Scientist: The target is the bacterial UPF0303 protein REIFOR_02448: MTLDELLEQENTLVFPHFNSNDAWQLGVLLRELALAADISISIDISLFDQLLFAHAMTGTTLENAHWIRRKKTVVKRFAHSSYYMGELYRVQGSSFEAATLLDPNEYAAHGGCFPILIAGTGMVGSVTVSGLAQLDDHILVTQALALYVTQQVNH

The starting nanobody, numbered sequentially along its chain, is: QVQLVESGGGSVQAGGSLRLSCAASGSTSSVEQYGWFRQAPGKEREGVAALLPKWKYPYYADSVKGRFTVSLDNAKNTVYLQMNSLKPEDTALYYCAATTASPELDDSGVPFKYWGQGTQVTVSA

The two are predicted to dock like this:
């Protein structure tokens, strides 16, 4: 995915509102997607520092929770997806760590965390998964958001 | 760019079955979602079924759950809608749709960029 495509996701995957009922429905959707694909992930949906939904599927470990935390710090600090922040420096021939000098024990610019964006407000939280390769973690989160935001099948 | 061509529509009696096909061509590897929509005369277009190919995840409108099945044949780049236990209220023009990584809304507020021409399904009592 190009940097422009990644930024366009942030312009299109935007909610009019987002509350704890939305977090529940989105978290259940992510789990259903993972079950259908026969994959195992850990899920975190938070509004700022308030955890609204967490689920660790069988086959995930505490290491996945540590990945989630480090991805969330990147999104919280930079207000872009964790995949975008890694790619931003990689395509310049550098790395997030080399460019920012941020502690890799606290920051991981790897795909799987996406900001929860409210029209007219900006970022209010994040949706995070861990358990797949970083691009696949990013695609899972963003495709689940696309499905939930737009309600592509009338229900 | 993706091109979609529907086929398999026709007339059937209530309780019957039909299978719709949607042949996809062009940049099909970039498709994030396929959808089936329908529009009856005098009604707004409504979503019927959809598929996320990467995750093998289908979903359905409540009105068709248990009766319709969406599937994809990757080798043929063809999306199917198997419609069983058809009812007169399923009579409509059925559209195949697709979206990519950069979805756009159309006039119906649905963020599908690519649309087929439609295929008619008529279910008689």
């Amino acid at each position: 995915m190009t940097l422009d495509e990644l930024l366009e996701q942030e312009n299109t995957l935007v909610f009019p509102h987002f509350n704890s009922n939305d977090a529940w429905q989105l978290g259940v959707l992510l789990r259903e997607l993972a079950l259908a694909a026969d994959i195992s992930i850990s899920i975190d949906i938070s509004l700022f520092d308030q955890l609204l939904f967490a689920h660790a599927m069988t086959g995930t470990t505490l290491e996945n929770a540590h990945w989630i935390r480090r991805k969330k710090t990147v999104v919280k600090r930079f207000a872009h997806s964790s995949y975008y922040m890694g790619e931003l420096y990689r395509v310049q021939g550098s790395s997030f760590e080399a460019a920012t000098l941020l502690d890799p024990n606290e920051y991981a610019a790897h795909g799987g965390c996406f900001p929860i964006l409210i029209a007219g407000t900006g970022m209010v939280g994040s949706v995070t998964v861990s358990g797949l390769a970083q691009l696949d973690d990013h695609i899972l989160v963003t495709q689940a958001l696309a499905l939930y935001v737009t309600q592509q099948v009338n229900h | 760019q993706v091109q979609l061509v529907e086929s398999g529509g026709g007339s059937v009696q209530a309780g019957g079955s039909l299978r719709l096909s949607c042949a996809a061509s062009g940049s099909t590897s970039s498709v994030e979602q396929y959808g089936w929509f329908r529009q009856a005369p005098g009604k707004e277009r409504e979503g019927v079924a959809a598929l996320l190919p990467k995750w093998k995840y289908p979903y359905y409108a409540d009105s068709v759950k248990g009766r319709f099945t969406v599937s994809l044949d990757n080798a043929k780049n063809t999306v199917y809608l198997q419609m069983n236990s058809l009812k007169p209220e399923d009579t409509a023009l059925y559209y195949c749709a697709a979206t990519t990584a950069s979805p756009e809304l159309d006039d119906s507020g649905v963020p599908f960029k690519y649309w087929g021409q439609g295929t008619q399904v008529t279910v008689s009592a």

Colleague: All structures and binding changes here are computed rather than measured, and reflect how a structure prediction model rates each variant's interface.

Scientist: The first round changes the binder's W to I at position 55, P to N at 103 and P to A at 111. What happens?

Colleague: The starting design has no reliable placement on the target, so its contacts are unknown. The mutations give a predicted loss, and the start remains our reference. The variant is not reliably placed either, which leaves the loss unexplained.

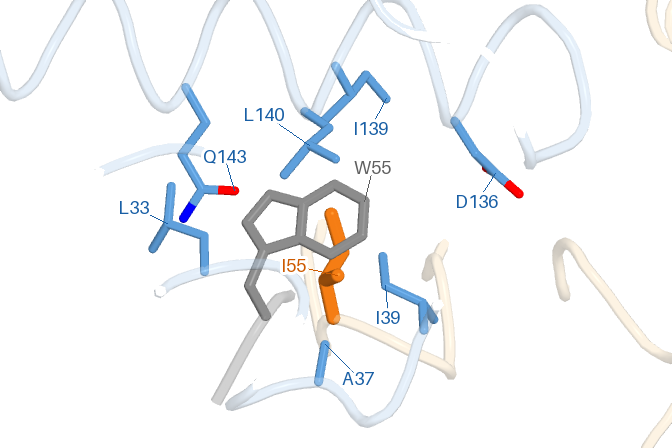
W to I at position 55 is shown with target residues including L33, I139 and L140, with the old side chain gray, the new one orange and the target's residues blue. In every panel, a dashed line is a polar contact in that particular model; only those that persist from model to model count as bonds in the text.

Scientist: What about Y to W at position 57, in CDR2?

Colleague: That brings a predicted loss. Neither ring has contacts we can trust, so the cause is unclear.

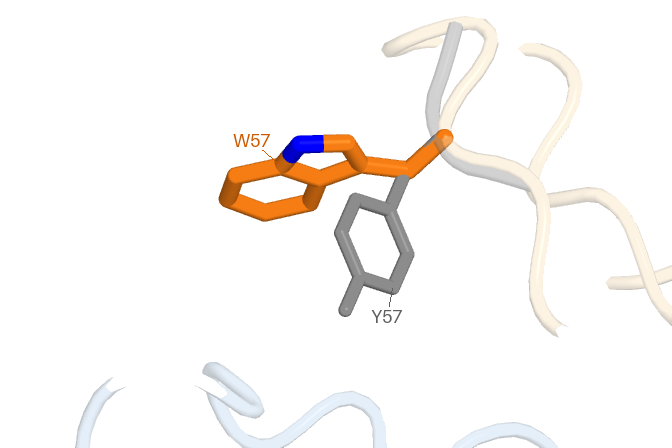
Y to W at position 57 is overlaid in the variant's pose, with no target residue near enough to draw.

Scientist: And W to G at position 55, in the same loop?

Colleague: A loss is predicted. Glycine removes a large nonpolar side chain and loosens the backbone, but with the pose still uncertain, neither effect can be blamed.

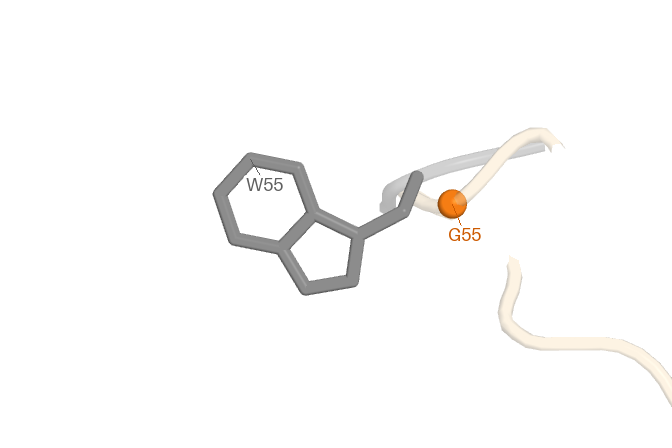
W to G at position 55 is overlaid in the variant's pose, with no target residue within drawing range.

Scientist: How does Y to N at position 59 fare?

Colleague: Trading this CDR2 ring for a small amide gives a predicted loss, with no dependable contacts to interpret.

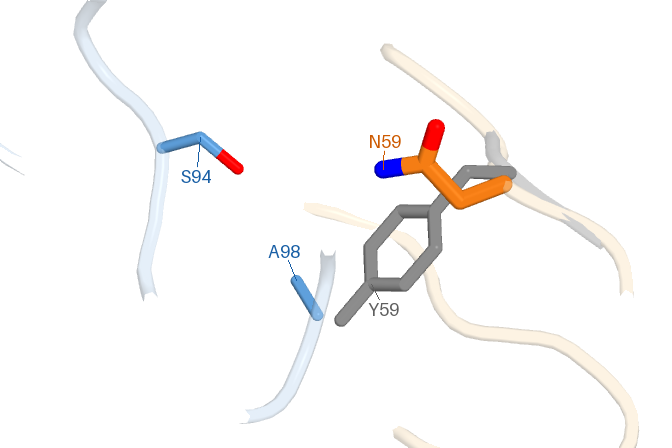
Y to N at position 59 is overlaid in the variant's pose, with target S94 and A98.

Scientist: Suppose we combine E to V at position 32 and Q to T at 33, both in CDR1, with Y to W at 57.

Colleague: Together they produce a predicted loss. The binder's placement stays unresolved, and the effects of the CDR1 mutations cannot be separated out.

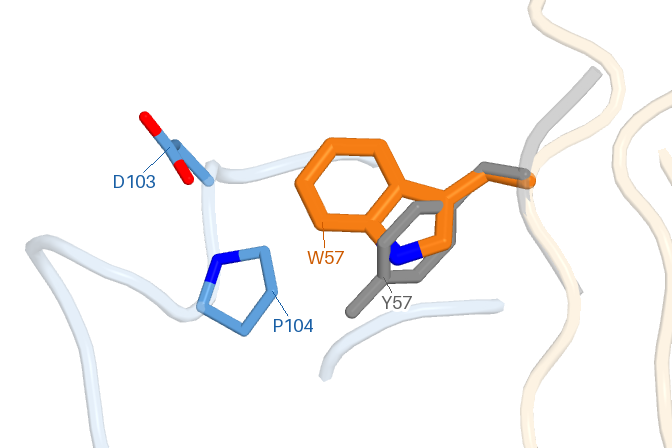
Y to W at position 57 is overlaid in the variant's pose, with target D103 and P104.

Scientist: What does A to W at position 50 do?

Colleague: The added bulk in CDR2 comes with a predicted loss. There is no trustworthy structure to say why.

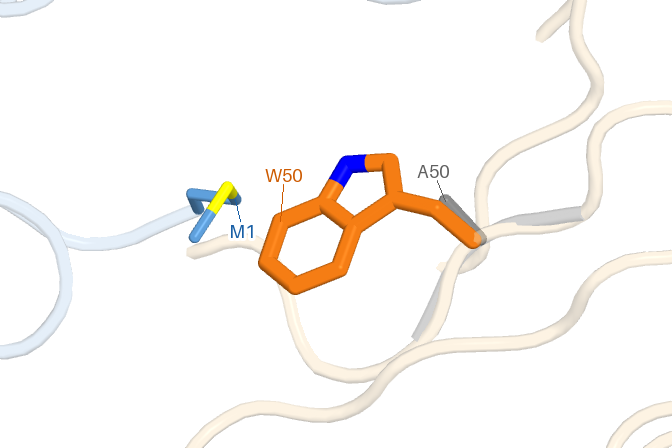
A to W at position 50 is overlaid in the variant's pose, with target M1.

Scientist: And Q to I at position 33?

Colleague: The glutamine has no assignable partners. Replacing it gives a large predicted gain, and this variant becomes the reference. The binder now has a credible pose, in which its I33 grazes target Q143, A146 and L147. A nonpolar side chain plausibly suits that helix face better than an amide, though such light contact hardly explains the size of the gain.

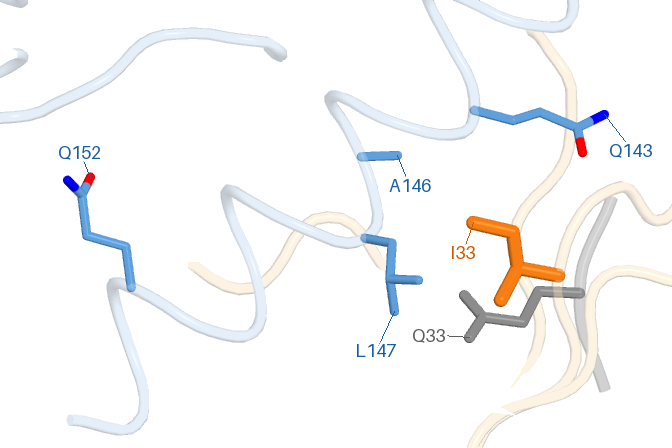
Q to I at position 33 is shown with target Q143, A146, L147 and Q152.

Scientist: Next come Y to W at position 57, V to S at 110 and P to Y at 111. What do the old residues touch?

Colleague: Binder Y57 lies against target L29, E32, L33 and A36 and hydrogen bonds to that glutamate. In CDR3, V110 meets target V153, and P111 rests on target A146, V149 and T150. The result is a large predicted loss, and the pose becomes uncertain. The larger rings may fit poorly, or serine may give up useful nonpolar contact.

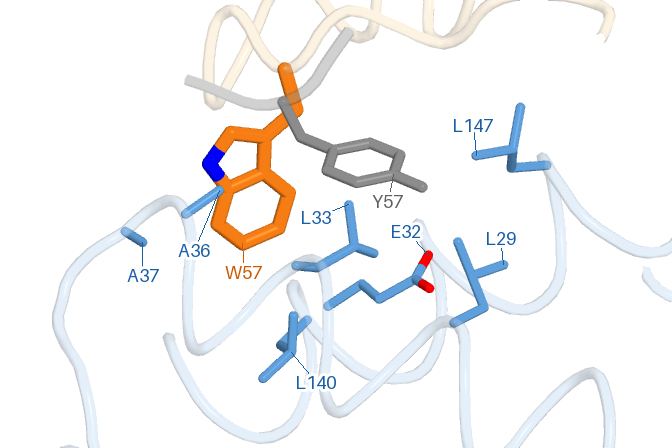
Y to W at position 57 is shown with target residues including L29, E32, L33 and A36.

Scientist: What about W to F at position 55, P to T at 58, A to S at 101 and L to R at 105?

Colleague: Binder W55 sits among target L33, A37, I39, L132, D136, I139 and L140, with a hydrogen bond to Q143. Binder P58 has no consistent partner, A101 touches target M1 and bonds through its backbone to target Q9, and L105 leans on target T12. This round yields a predicted gain, so all four mutations join the reference.

Binder F55 nestles against target A37, I39, I139, L140 and Q143, and its backbone hydrogen bonds to that of A37. R105 still touches target T12 and adds hydrogen bonds to the backbone of T12 and V14. Contacts at 58 and 101 are unchanged, while binder S102 now meets target E5. The smaller ring may seat the loop better, and arginine offers donors that leucine lacks, but neither is tested alone.

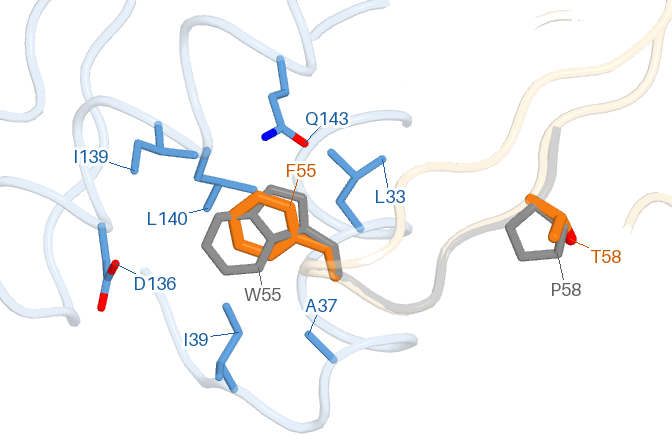
W to F at position 55 and P to T at 58 are shown with target residues including A37, I39, I139 and L140.

Scientist: What if that phenylalanine changes, F to R at position 55?

Colleague: Its ring occupies the patch around target I39, I139 and L140. A large predicted loss follows, and the binder no longer has a reliable pose. This mostly hydrophobic site probably accommodates a charged group poorly.

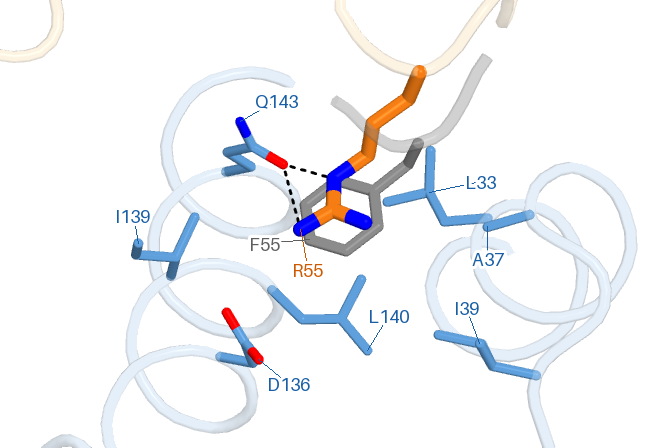
F to R at position 55 is shown with target residues including I39, D136, I139 and L140.

Scientist: And F to R at position 55 together with K to A at 56 and P to Q at 111?

Colleague: Binder F55 holds that same patch, K56 just brushes target A36, and P111 covers target A146, V149 and T150. The predicted loss is large, with no settled pose. Arginine could account for it, given its effect alone, so we learn little about the other two.

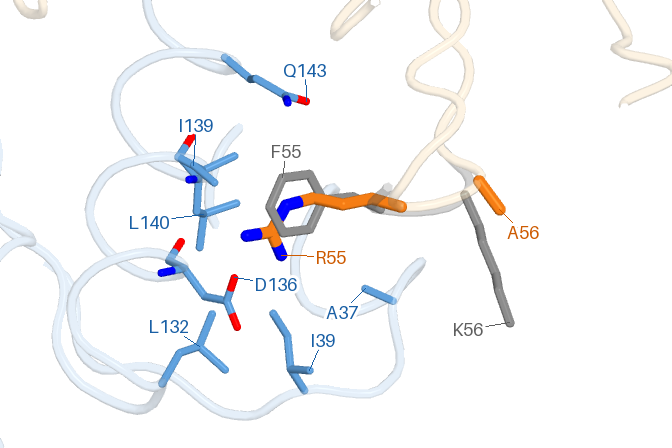
F to R at position 55 and K to A at 56 are overlaid in the reference pose, with target residues including A37, I39 and L140.

Scientist: Consider L to F at position 52, F to V at 55, K to R at 56 and Y to L at 57.

Colleague: Binder L52 contacts target L33, K56 skims target A36, and F55 fills its patch. Y57 spans target L29, E32, L33, A36 and L147. The combination gives a large predicted loss and leaves the placement doubtful. Valine and leucine are nonpolar, but they may be too small to replace the two rings.

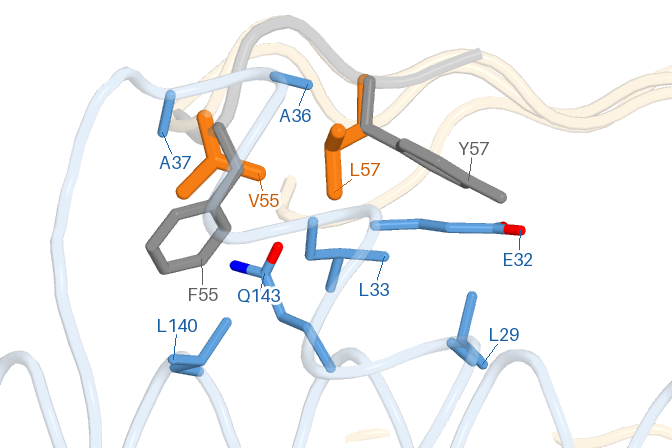
F to V at position 55 and Y to L at 57 are overlaid in the reference pose, with target residues including L29, L33 and L140.

Scientist: How about E to H at position 32, Y to F at 57, S to Y at 101 and P to T at 103?

Colleague: Binder E32 touches target Q143, and Y57 bonds to the target's own E32. S101 engages target M1 and Q9, while P103 rests on target Q9 and T12, with a backbone hydrogen bond to T12. Here the prediction is a large loss.

Binder H32 still meets target Q143, and F57 keeps the tyrosine's packing but lacks its hydrogen bond. Y101 contacts target M1 and I139 without the Q9 bond, and T103 only grazes target E8. The missing hydrogen bonds in both loops are a plausible cause.

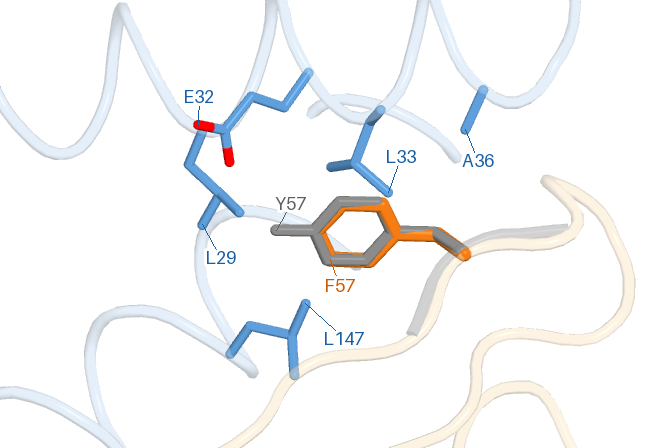
Y to F at position 57 is shown with target L29, E32, L33, A36 and L147.

Scientist: What follows from Y to L at position 57, S to N at 102, and P to N at both 103 and 111?

Colleague: Binder Y57 has its usual packing and hydrogen bond, S102 meets target E5, and the prolines sit around target T12 and T150 respectively. This is a large predicted loss, without a dependable pose. Removing two prolines may loosen CDR3, while leucine supplies neither ring nor hydroxyl.

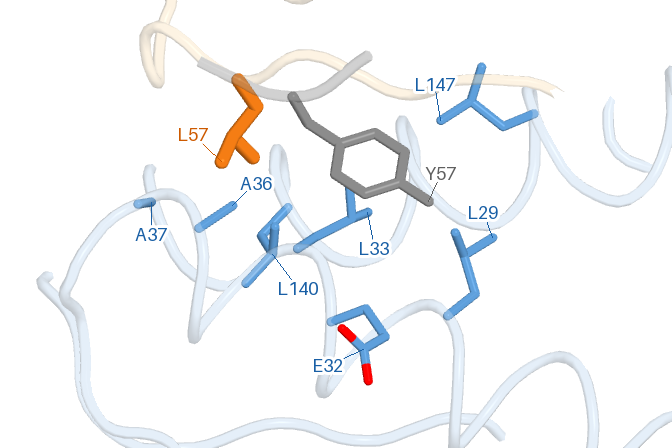
Y to L at position 57 is shown with target residues including L29, E32, L33 and L147.

Scientist: And E to D at position 32, Y to M at 59 and P to V at 111?

Colleague: Binder E32 lies against target Q143, Y59 against target L147 and Q151, and P111 against target A146, V149 and T150. A gain is predicted, and all three mutations carry into the reference.

The pose shifts. Binder D32 hydrogen bonds to target Q143, M59 retains target L147, and V111 only skims target T150. Binder I33 now presses on target A146 and L147, and L52 also reaches L147. In exchange, binder F37 leaves target T150, and S101 gives up target M1 and its backbone bond to Q9. The new hydrogen bond and closer packing around L147 may outweigh those lost contacts, though no single mutation can take the credit.

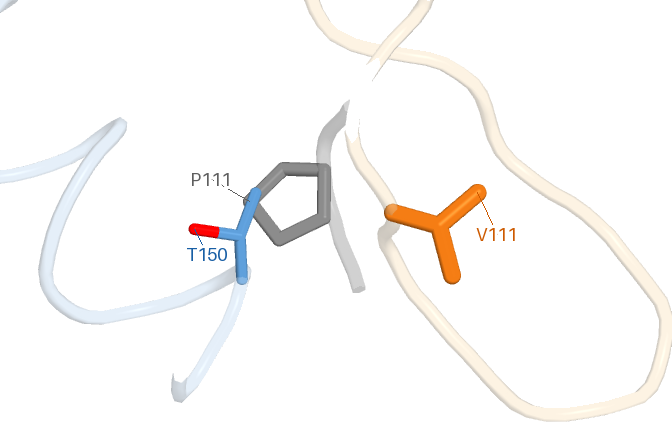
P to V at position 111 is overlaid in the variant's pose, with target T150.

Scientist: Take D to E at position 32, F to L at 55, Y to F at 57 and R to Y at 105.

Colleague: Binder D32 bonds to target Q143 and Y57 to target E32, while F55 covers target A37, I139, L140 and Q143. R105 now bonds to the backbone of target N11 and lies along T12 and V14. These mutations cause a large predicted loss, and the placement becomes unreliable. Disturbing several hydrogen bonds while removing a ring may be responsible.

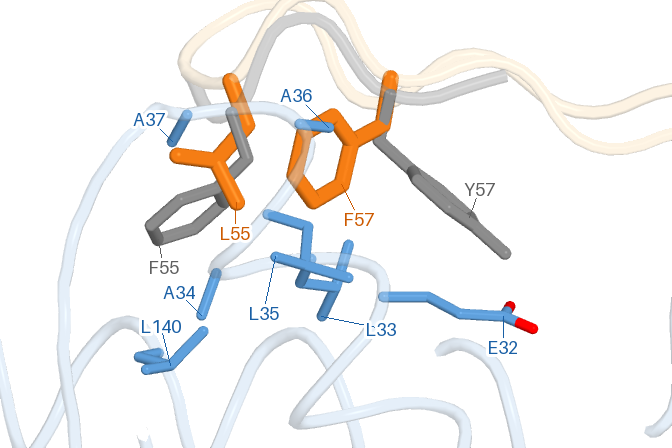
Y to F at position 57 and F to L at 55 are overlaid in the reference pose, with target residues including E32, L33, A37 and L140.

Scientist: What about L to Q at position 52, Y to F at 57, S to G at 102 and P to G at 103?

Colleague: Binder L52 bridges target L33 and L147, which Y57 also touches. S102 meets target E8 and bonds to the backbone of Q9, and P103 rests on target T12, L13 and T150. The outcome is a large predicted loss, with no clear pose. Likely contributors are an amide facing leucines, the missing tyrosine hydroxyl and a floppier CDR3.

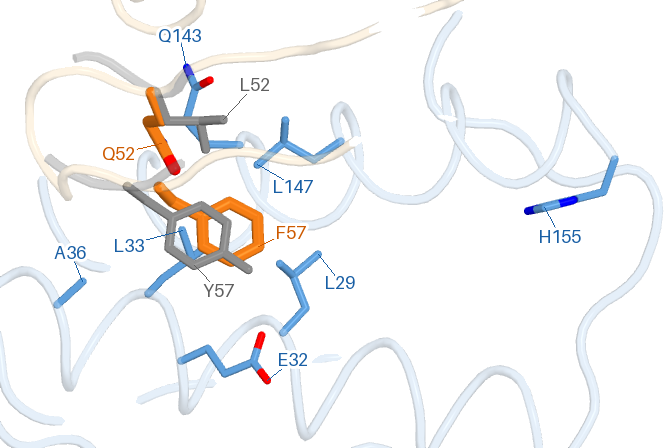
Y to F at position 57 and L to Q at 52 are shown with target residues including E32, L33 and L147.

Scientist: And A to S at position 50, T to L at 100, S to G at 102 and V to I at 110?

Colleague: Binder A50 and T100 lightly touch target L147 and A146 respectively. S102 holds target E8 and Q9, and V110 sits on target V149. A large loss is predicted.

The binder moves. Its S50 still brushes target L147, L100 has no lasting partner, and G102 and I110 merely graze target E5 and T12 respectively. Binder S101 loses target Q9 and T142, and P103 loses target T12. This suggests that CDR3 has slipped from its site.

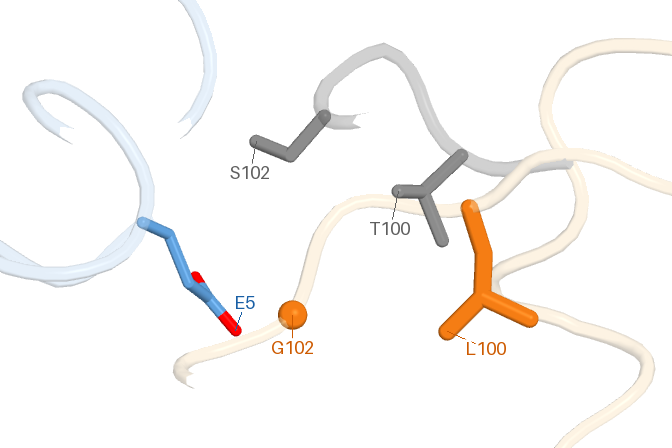
S to G at position 102 and T to L at 100 are overlaid in the variant's pose, with target E5.

Scientist: Which design is best overall?

Colleague: The reference from round fifteen shows a large predicted gain over the start. It carries the new residues D32, I33, F55, T58, M59, S101, R105 and V111, and its modelled interface is confident.

Its sequence is: QVQLVESGGGSVQAGGSLRLSCAASGSTSSVDIYGWFRQAPGKEREGVAALLPKFKYTMYADSVKGRFTVSLDNAKNTVYLQMNSLKPEDTALYYCAATTSSPERDDSGVVFKYWGQGTQVTVSA

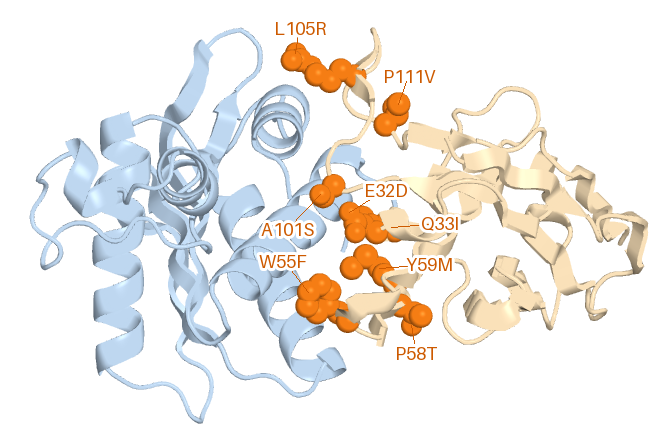
The whole final complex is shown with the target pale blue, the binder pale orange and the side chains that differ from the start as orange spheres.

Scientist: So what does this target want from a binder?

Colleague: The predictions favor nonpolar packing on its helices, bordered by polar bonds. Binder I33, L52 and M59 gather around target L147. F55 supplies a ring for target A37, I139 and L140, and Y57 supplies both a ring for target L29 and L33 and a hydroxyl for target E32. Binder D32 bonds to target Q143, and K54 forms a salt bridge with target D136.

In CDR3, they favor serines at 101 and 102 for target Q9, proline at 103 against target T12 and L13, and arginine at 105 to reach the target's backbone. Binder V110 and F112 add nonpolar cover for target V149 and T150.

The clearest single-mutation evidence supports isoleucine at 33 and argues against arginine or glycine at 55. Tryptophan at 50 or 57 and asparagine at 59 are also disfavored, at least in the starting design. Combined mutations suggest, less certainly, that it is best to avoid replacing Y57, making position 52 polar or putting glycine at 102 and 103.